The target is a DUF6894 domain-containing protein from an unclassified Rhizobium.

Target sequence: MARYFFHIREDDQIEEDLEGIDLPNLAAVQEEALQAAREIVAELVVQGEQIGKKRFEIVDENGDIIAVYPISAVVK

Starting nanobody, numbered sequentially along the chain: EVQLVESGGGLVQPGGSLRLSCAASGGTSSVYRMGWFRQAPGKEREFVAAIYLSSGRTAYADSVKGRFTISADNSKNTAYLQMNSLKPEDTAVYYCAKRSYGRGYDWGQGTLVTVSS

A model of the two together, with the target as the first chain:
């Protein structure tokens, strides 16, 4: 069980995750990222906005980037 | 624009309970995450609890695990924080927060919780 932070990056802009989430392993991190990205895409569609180049930058408690997932990946 | 309105704060004795509510309006019906932060006098705002609305997963600060329970009623766009076994250390202004995709966080006005004998 470790805490992971799901930051969202687009170009020079980063939206920091101020909360993090405790997950048991990296497979759970991937599953959560996919689920969260689906929610984000749904919200963008409702708002009439583009996905663009948005991606998750997932970091651990040490600040190390452990995974990067494009938000658009959930569409395909 | 999303508006968040907290309610349920007040004065309670140690060991007591309170239930906070946060109603969201004016935004989309789909939200990524809702949660609660708190800020005690002279301290930085700290995370308390969050609920991930699609998965139903929750997260809690270590200091409140086992005592606080976050829930949501999506039909009312409302999040709830049930606070049990309250301690003086829980005294703070509690802020509802919504992590809006691509926009950062939207914050409520805060509701004061005072735990004192």

Every structure here was computed, and every binding outcome was judged from those modelled interfaces rather than measured.

The first variant was Y105R, in CDR3 of the starting nanobody, which had no dependable pose to read contacts from. It ranked lower. The arginine version did not settle on the target either, so the structures offered no explanation.

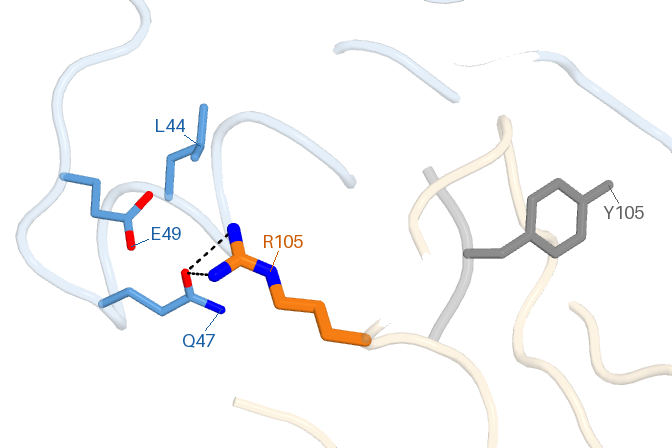
Y105R near target L44, Q47 and E49, with the old binder laid onto the new pose (old side chain gray, new one orange, target residues blue). Only one of the repeated predictions is pictured each time, with dashes for its possible hydrogen bonds; the text counts only contacts that most of the models share.

Y52E+A59E+Y101D put acids into CDR2 and CDR3 of the same unplaced baseline. Predicted binding was reduced. The pose remained uncertain, though extra negative charge was plausibly a poor match for such an acidic target.

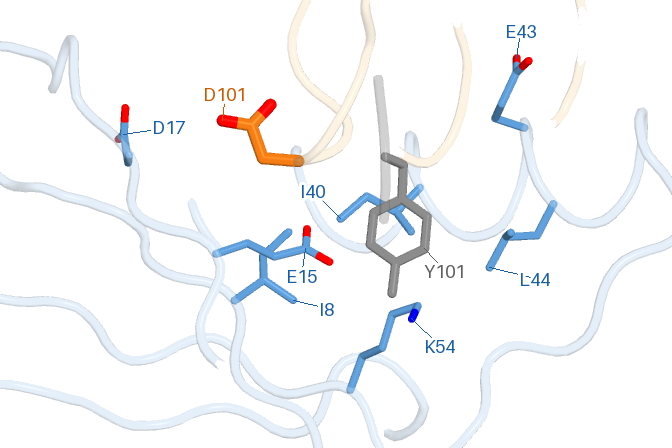
Y101D with target I8, E15, D17, I40, E43, L44 and K54.

S29G+S30K replaced neighbouring CDR1 serines, again with no known contacts. This variant ranked higher and became the baseline. Neither new residue held a consistent contact, so the cause was unclear, although a lysine may have suited the target's overall charge.

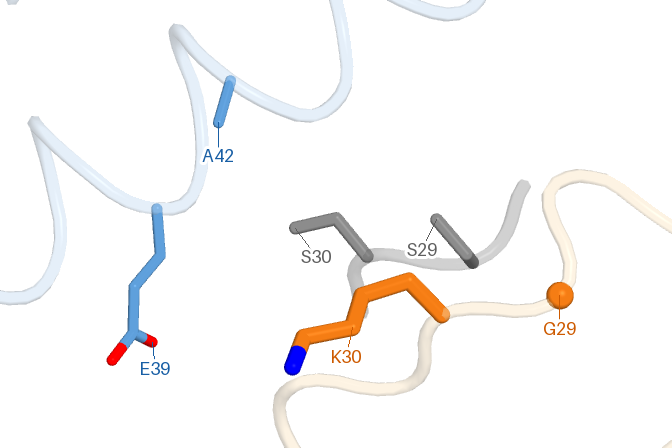
S29G+S30K with target E39 and A42.

Y52K+Y101F changed a CDR2 tyrosine that lay against target I21 and a CDR3 tyrosine that lay against target I8 and I40. Predicted binding was essentially unchanged, and the baseline stayed. K52 formed a salt bridge with target E32, while F101 rested on target E39 and I40. The new charge pair may have just offset the packing given up.

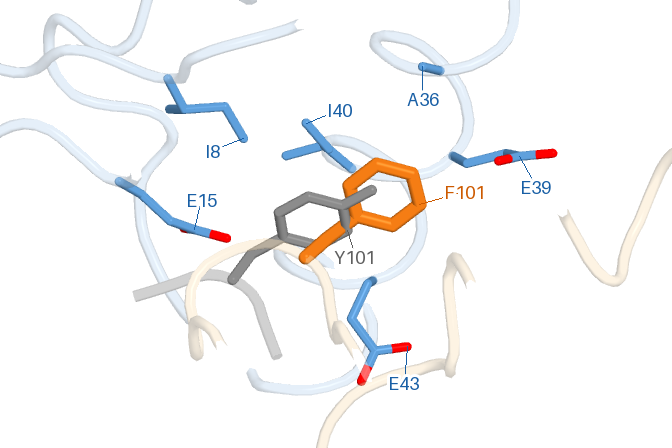
Y101F with target I8, E15, A36, E39, I40 and E43.

Y52R+R57N altered CDR2, where both old residues touched target I21 and R57 also paired with target E32. The combination was predicted to improve binding and was kept. R52 lay along the target helix at E32 and A36, bridging to both E32 and E39. N57 still touched I21 and hydrogen-bonded to E32, and the binder's T58 gained a backbone-to-backbone hydrogen bond with target D22. The positive charge was probably better placed at 52, though neither swap was tested alone.

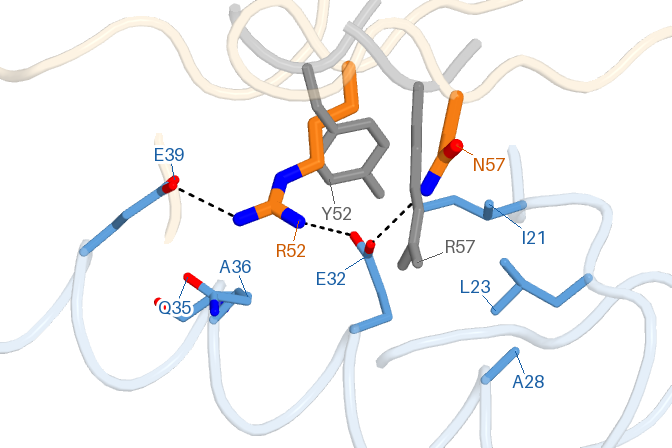
Y52R+R57N with target I21, L23, A28, E32, Q35, A36 and E39.

In T58A+R103E, the CDR2 threonine carried that backbone bond, and the CDR3 arginine only grazed target E15 and Q47. Predicted binding was weaker. A58 now just brushed D22, and E103 brushed E15. Threonine favors an extended backbone, so alanine may have loosened the pairing, and an acid near E15 was unlikely to help.

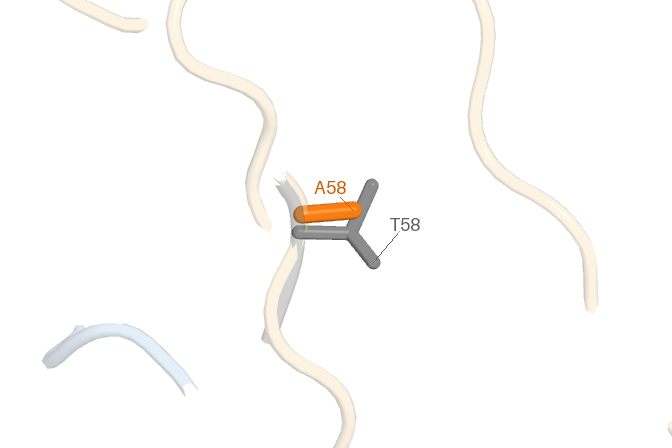
T58A, with no target residue close enough to be drawn.

Y32V+R52K replaced a CDR1 tyrosine that leaned on target E39 and hydrogen-bonded to its backbone, along with the arginine bridging target E32 and E39. It ranked about level with the baseline and was not adopted. K52 kept both salt bridges, V32 made no lasting contact, and the binder's N57 lost its bond to E32. This suggested that either basic residue could serve at 52 and that the tyrosine was dispensable.

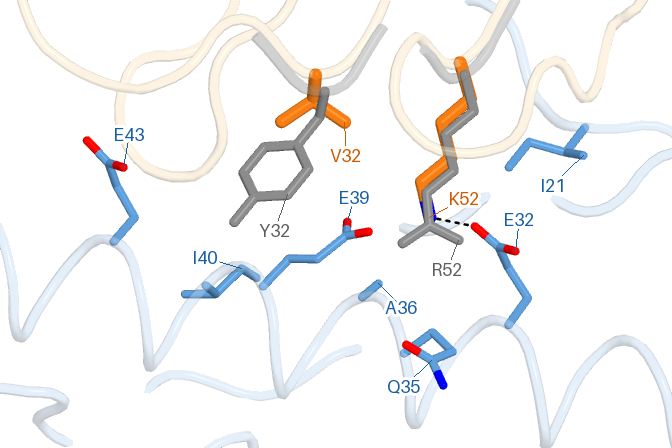
Y32V+R52K with target I21, E32, Q35, A36, E39, I40 and E43.

R33S shortened a CDR1 arginine that formed salt bridges with target D17 and E19 and touched target I21. Predicted binding was improved, making this the new baseline. S33 hydrogen-bonded to E19, and the binder's Y101 picked up a hydrogen bond to target E39. As a lone swap, it showed that salt bridges need not pay off even on an acidic surface. Perhaps the arginine had been too bulky for the surfaces to seat well.

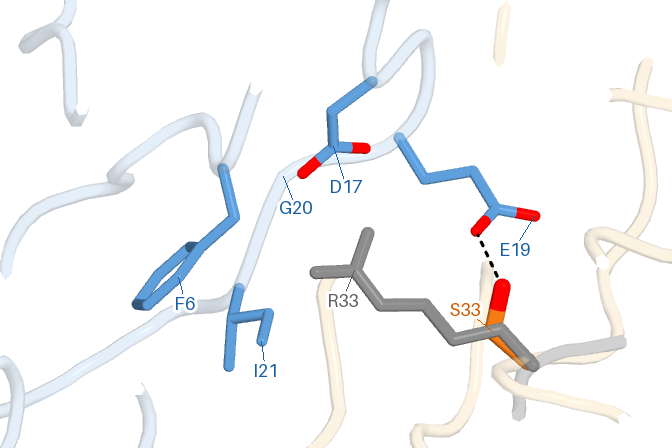
R33S with target F6, D17, E19, G20 and I21.

Y101I+G102L came next, in CDR3. The tyrosine had touched target E39 and I40, hydrogen-bonding to the former, and the glycine backbone had bonded to target E15. The variant ranked lower. Both new side chains found packing along the target helix, with L102 against E43, L44 and Q47. However, those hydrogen bonds disappeared, as did one from the binder's R99 to the backbone of target F6. The loop had apparently shifted toward the helix at the expense of its anchors.

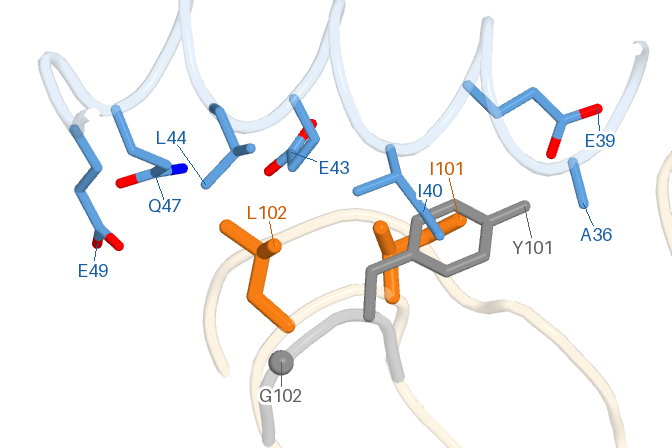
Y101I+G102L with target A36, E39, I40, E43, L44, Q47 and E49.

G29S+Y32G+A59S spanned CDR1 and CDR2. In this baseline, G29 skimmed target E43 and Q47, Y32 made only glancing contacts, and A59 sat on target I21. Predicted binding was much stronger, and all three swaps were carried forward. The restored S29 hydrogen-bonded to E43, and S59 bonded to the backbone of target E19 and G20 while staying on I21. G32 had no stable contact, but the binder's V31 now rested on target E39 and E43, and its Y101 traded E39 for target I8. Removing the ring may have let CDR1 settle on the helix, though the credit could not be divided.

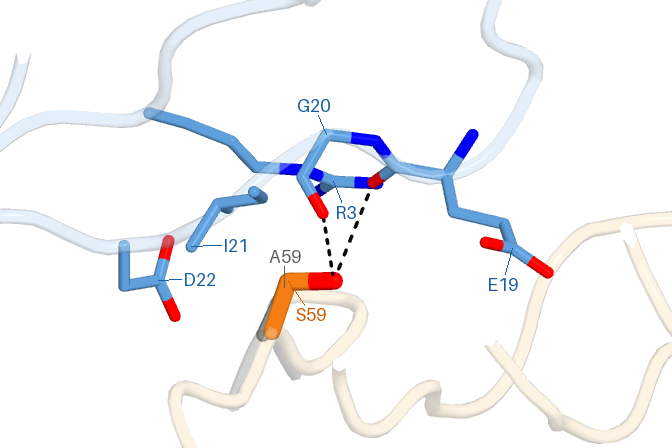
A59S with target R3, E19, G20, I21 and D22.

G102L+R103G changed adjacent CDR3 residues whose backbones both bonded to target E15. It was predicted to impair binding. L102 reached target I40, E43, L44 and K54, but neither position held E15 any longer, and the binder's S29 and V31 lost their hold on E43. The leucine seemed to compete with CDR1 for the helix.

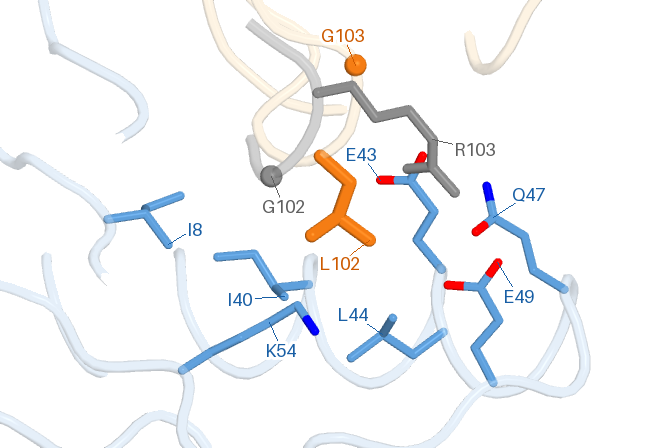
G102L+R103G with target I8, I40, E43, L44, Q47, E49 and K54.

R52L+S55D replaced the arginine paired with target E32 and E39, and a CDR2 serine hydrogen-bonded to E32. Predicted binding dropped. L52 touched target I21 and E32 but could form no salt bridge, and D55 put a negative charge beside E32. Lost attraction and added repulsion probably both mattered.

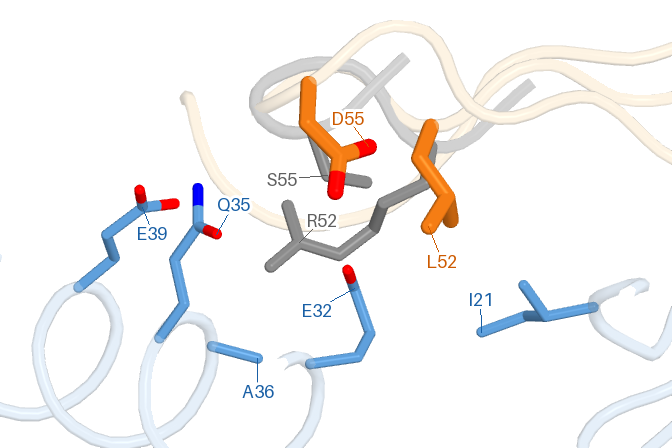
R52L+S55D with target I21, E32, Q35, A36 and E39.

R52G+S55R took the same residues, both partners of target E32, and moved the positive charge along the loop. This ranked below the baseline. R55 did bridge to target E32 and E39, but G52 offered no contact, the binder's N57 came off target I21 and L23, and its D62 ended up near the like-charged target D22. Making the same salt bridges from another position apparently pulled CDR2 out of place.

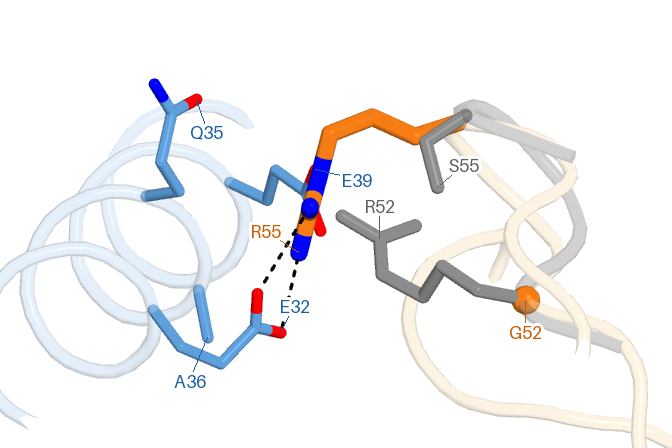
R52G+S55R with target E32, Q35, A36 and E39, the old binder laid onto the new pose.

R52Y+Y105D exchanged the bridging arginine and a CDR3 tyrosine that covered target L18 and E19 and bonded to the L18 backbone. Predicted binding was far weaker. No reliable pose remained, so the explanation could only be a guess: a positive anchor was gone, and an acid had replaced a ring beside acidic E19.

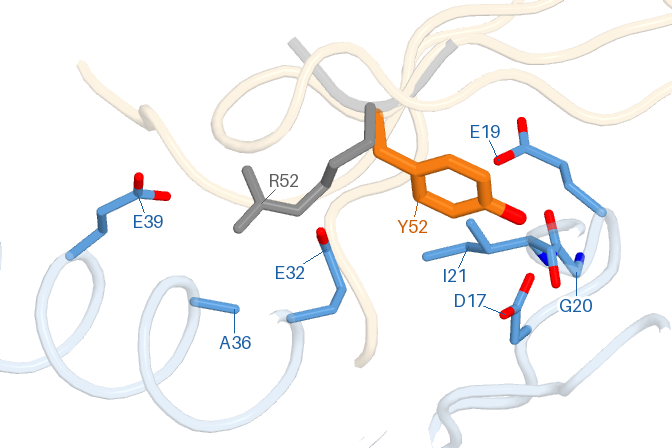
R52Y laid onto the earlier design's pose, with target D17, E19, G20, I21, E32, A36 and E39.

S29N+G102L+R103E altered the serine bonded to target E43 and the CDR3 pair whose backbones held target E15. The combination was predicted to impair binding. N29 scarcely reached E43, E103 only grazed target Q47, and L102 again lay on the helix. The binder's R99 and Y105 gained hydrogen bonds, but positions 102 through 104 all let go of E15, which likely outweighed those gains.

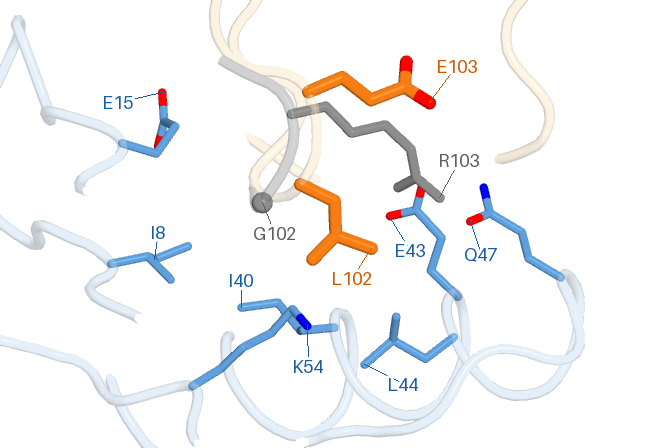
G102L+R103E with target I8, E15, I40, E43, L44, Q47 and K54.

S59D+Y105F swapped residues that both hydrogen-bonded to the target backbone, S59 at E19 and G20, and Y105 at L18. The variant ranked far lower and had no dependable pose. Neither new side chain had a hydroxyl to donate, and the aspartate would have faced an acidic loop. Either swap could have been responsible.

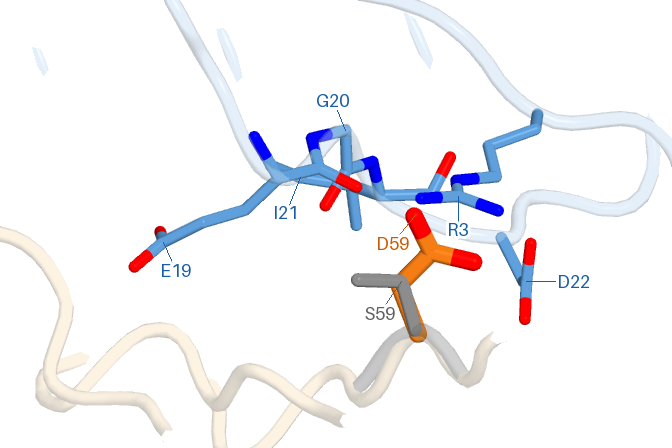
S59D laid onto the earlier design's pose, with target R3, E19, G20, I21 and D22.

K30R+G104N involved residues that bound through their backbones, K30 in CDR1 to target E43 and G104 in CDR3 to target E15. Predicted binding was sharply reduced. Neither replacement kept a stable contact, and the binder's S29 and V31 also left E43. The CDR3 turn may have needed glycine's flexibility, but the arginine could not be ruled out.

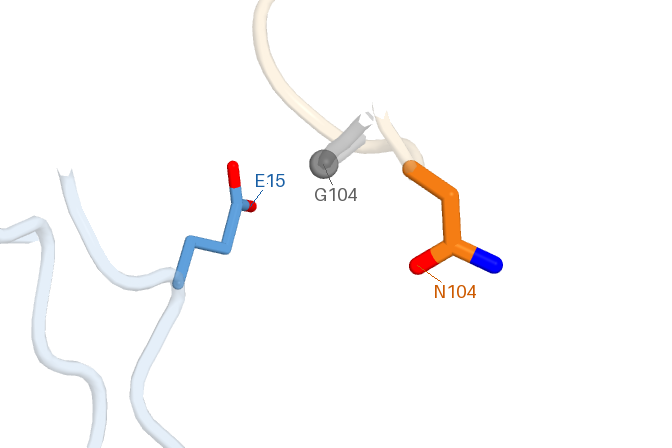
G104N with target E15.

S59A+Y101I removed the hydroxyl bonded to the backbone of target E19 and G20, and the ring nestled among target I8, A36, I40 and F56. It ranked lower. A59 kept only its packing on target I21, and I101 retained the hydrophobic patch except for A36. Lost hydrogen bonding and a less complete fit were both plausible causes.

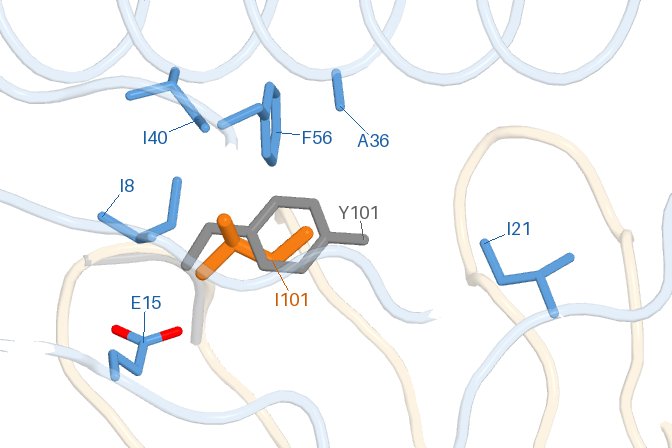
Y101I with target I8, E15, I21, A36, I40 and F56.

G102R put a long, basic side chain on the glycine whose backbone bonded to target E15. On its own, it was predicted to impair binding severely. R102 made a salt bridge with target E49 and lay against target E43 and Q47, but the E15 bond was lost and the binder's S29 and V31 came away from E43. As with leucine, a large side chain here seemed to disturb the loop and crowd the helix.

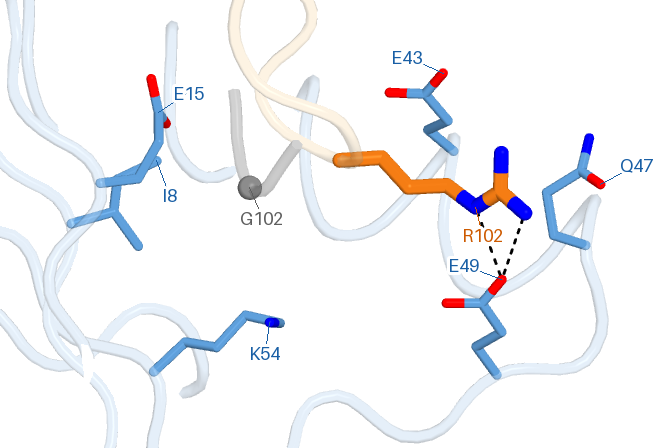
G102R with target I8, E15, E43, Q47, E49 and K54.

The best design overall was the baseline set by G29S+Y32G+A59S. It differed from the start by S30K+Y32G+R33S+Y52R+R57N+A59S, ranked far higher, and had a confidently predicted interface.

Its sequence: EVQLVESGGGLVQPGGSLRLSCAASGGTSKVGSMGWFRQAPGKEREFVAAIRLSSGNTSYADSVKGRFTISADNSKNTAYLQMNSLKPEDTAVYYCAKRSYGRGYDWGQGTLVTVSS

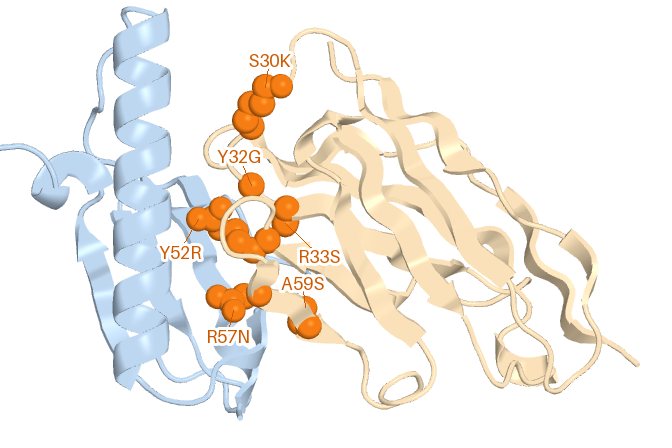
The whole final complex, target pale blue and binder pale orange, with side chains that differ from the start as orange spheres.

On the target's acidic helix, the predictions favored a basic residue at binder position 52 to bridge E32 and E39, supported by small polar residues at 54, 55 and 57. They also favored binder S29 and V31 against target E43, with no bulky side chain needed at 32. Along the target stretch from L18 to D22, the preferred binder residues were serines at 33 and 59, threonine at 58 for backbone pairing, and tyrosine at 105, with framework F37, F47 and W107 adding packing. In CDR3, an aromatic at 101 suited the target's I8, A36, I40 and F56 patch, R99 paired with target E15 and D17, and the G102, R103, G104 turn held E15 through its backbone.

The predictions disfavored new acidic residues facing this target, and larger side chains in place of the glycines at 102 and 104. Positive charge was no general remedy either: serine beat arginine at binder position 33, and arginine at 102 ranked far lower despite making a salt bridge.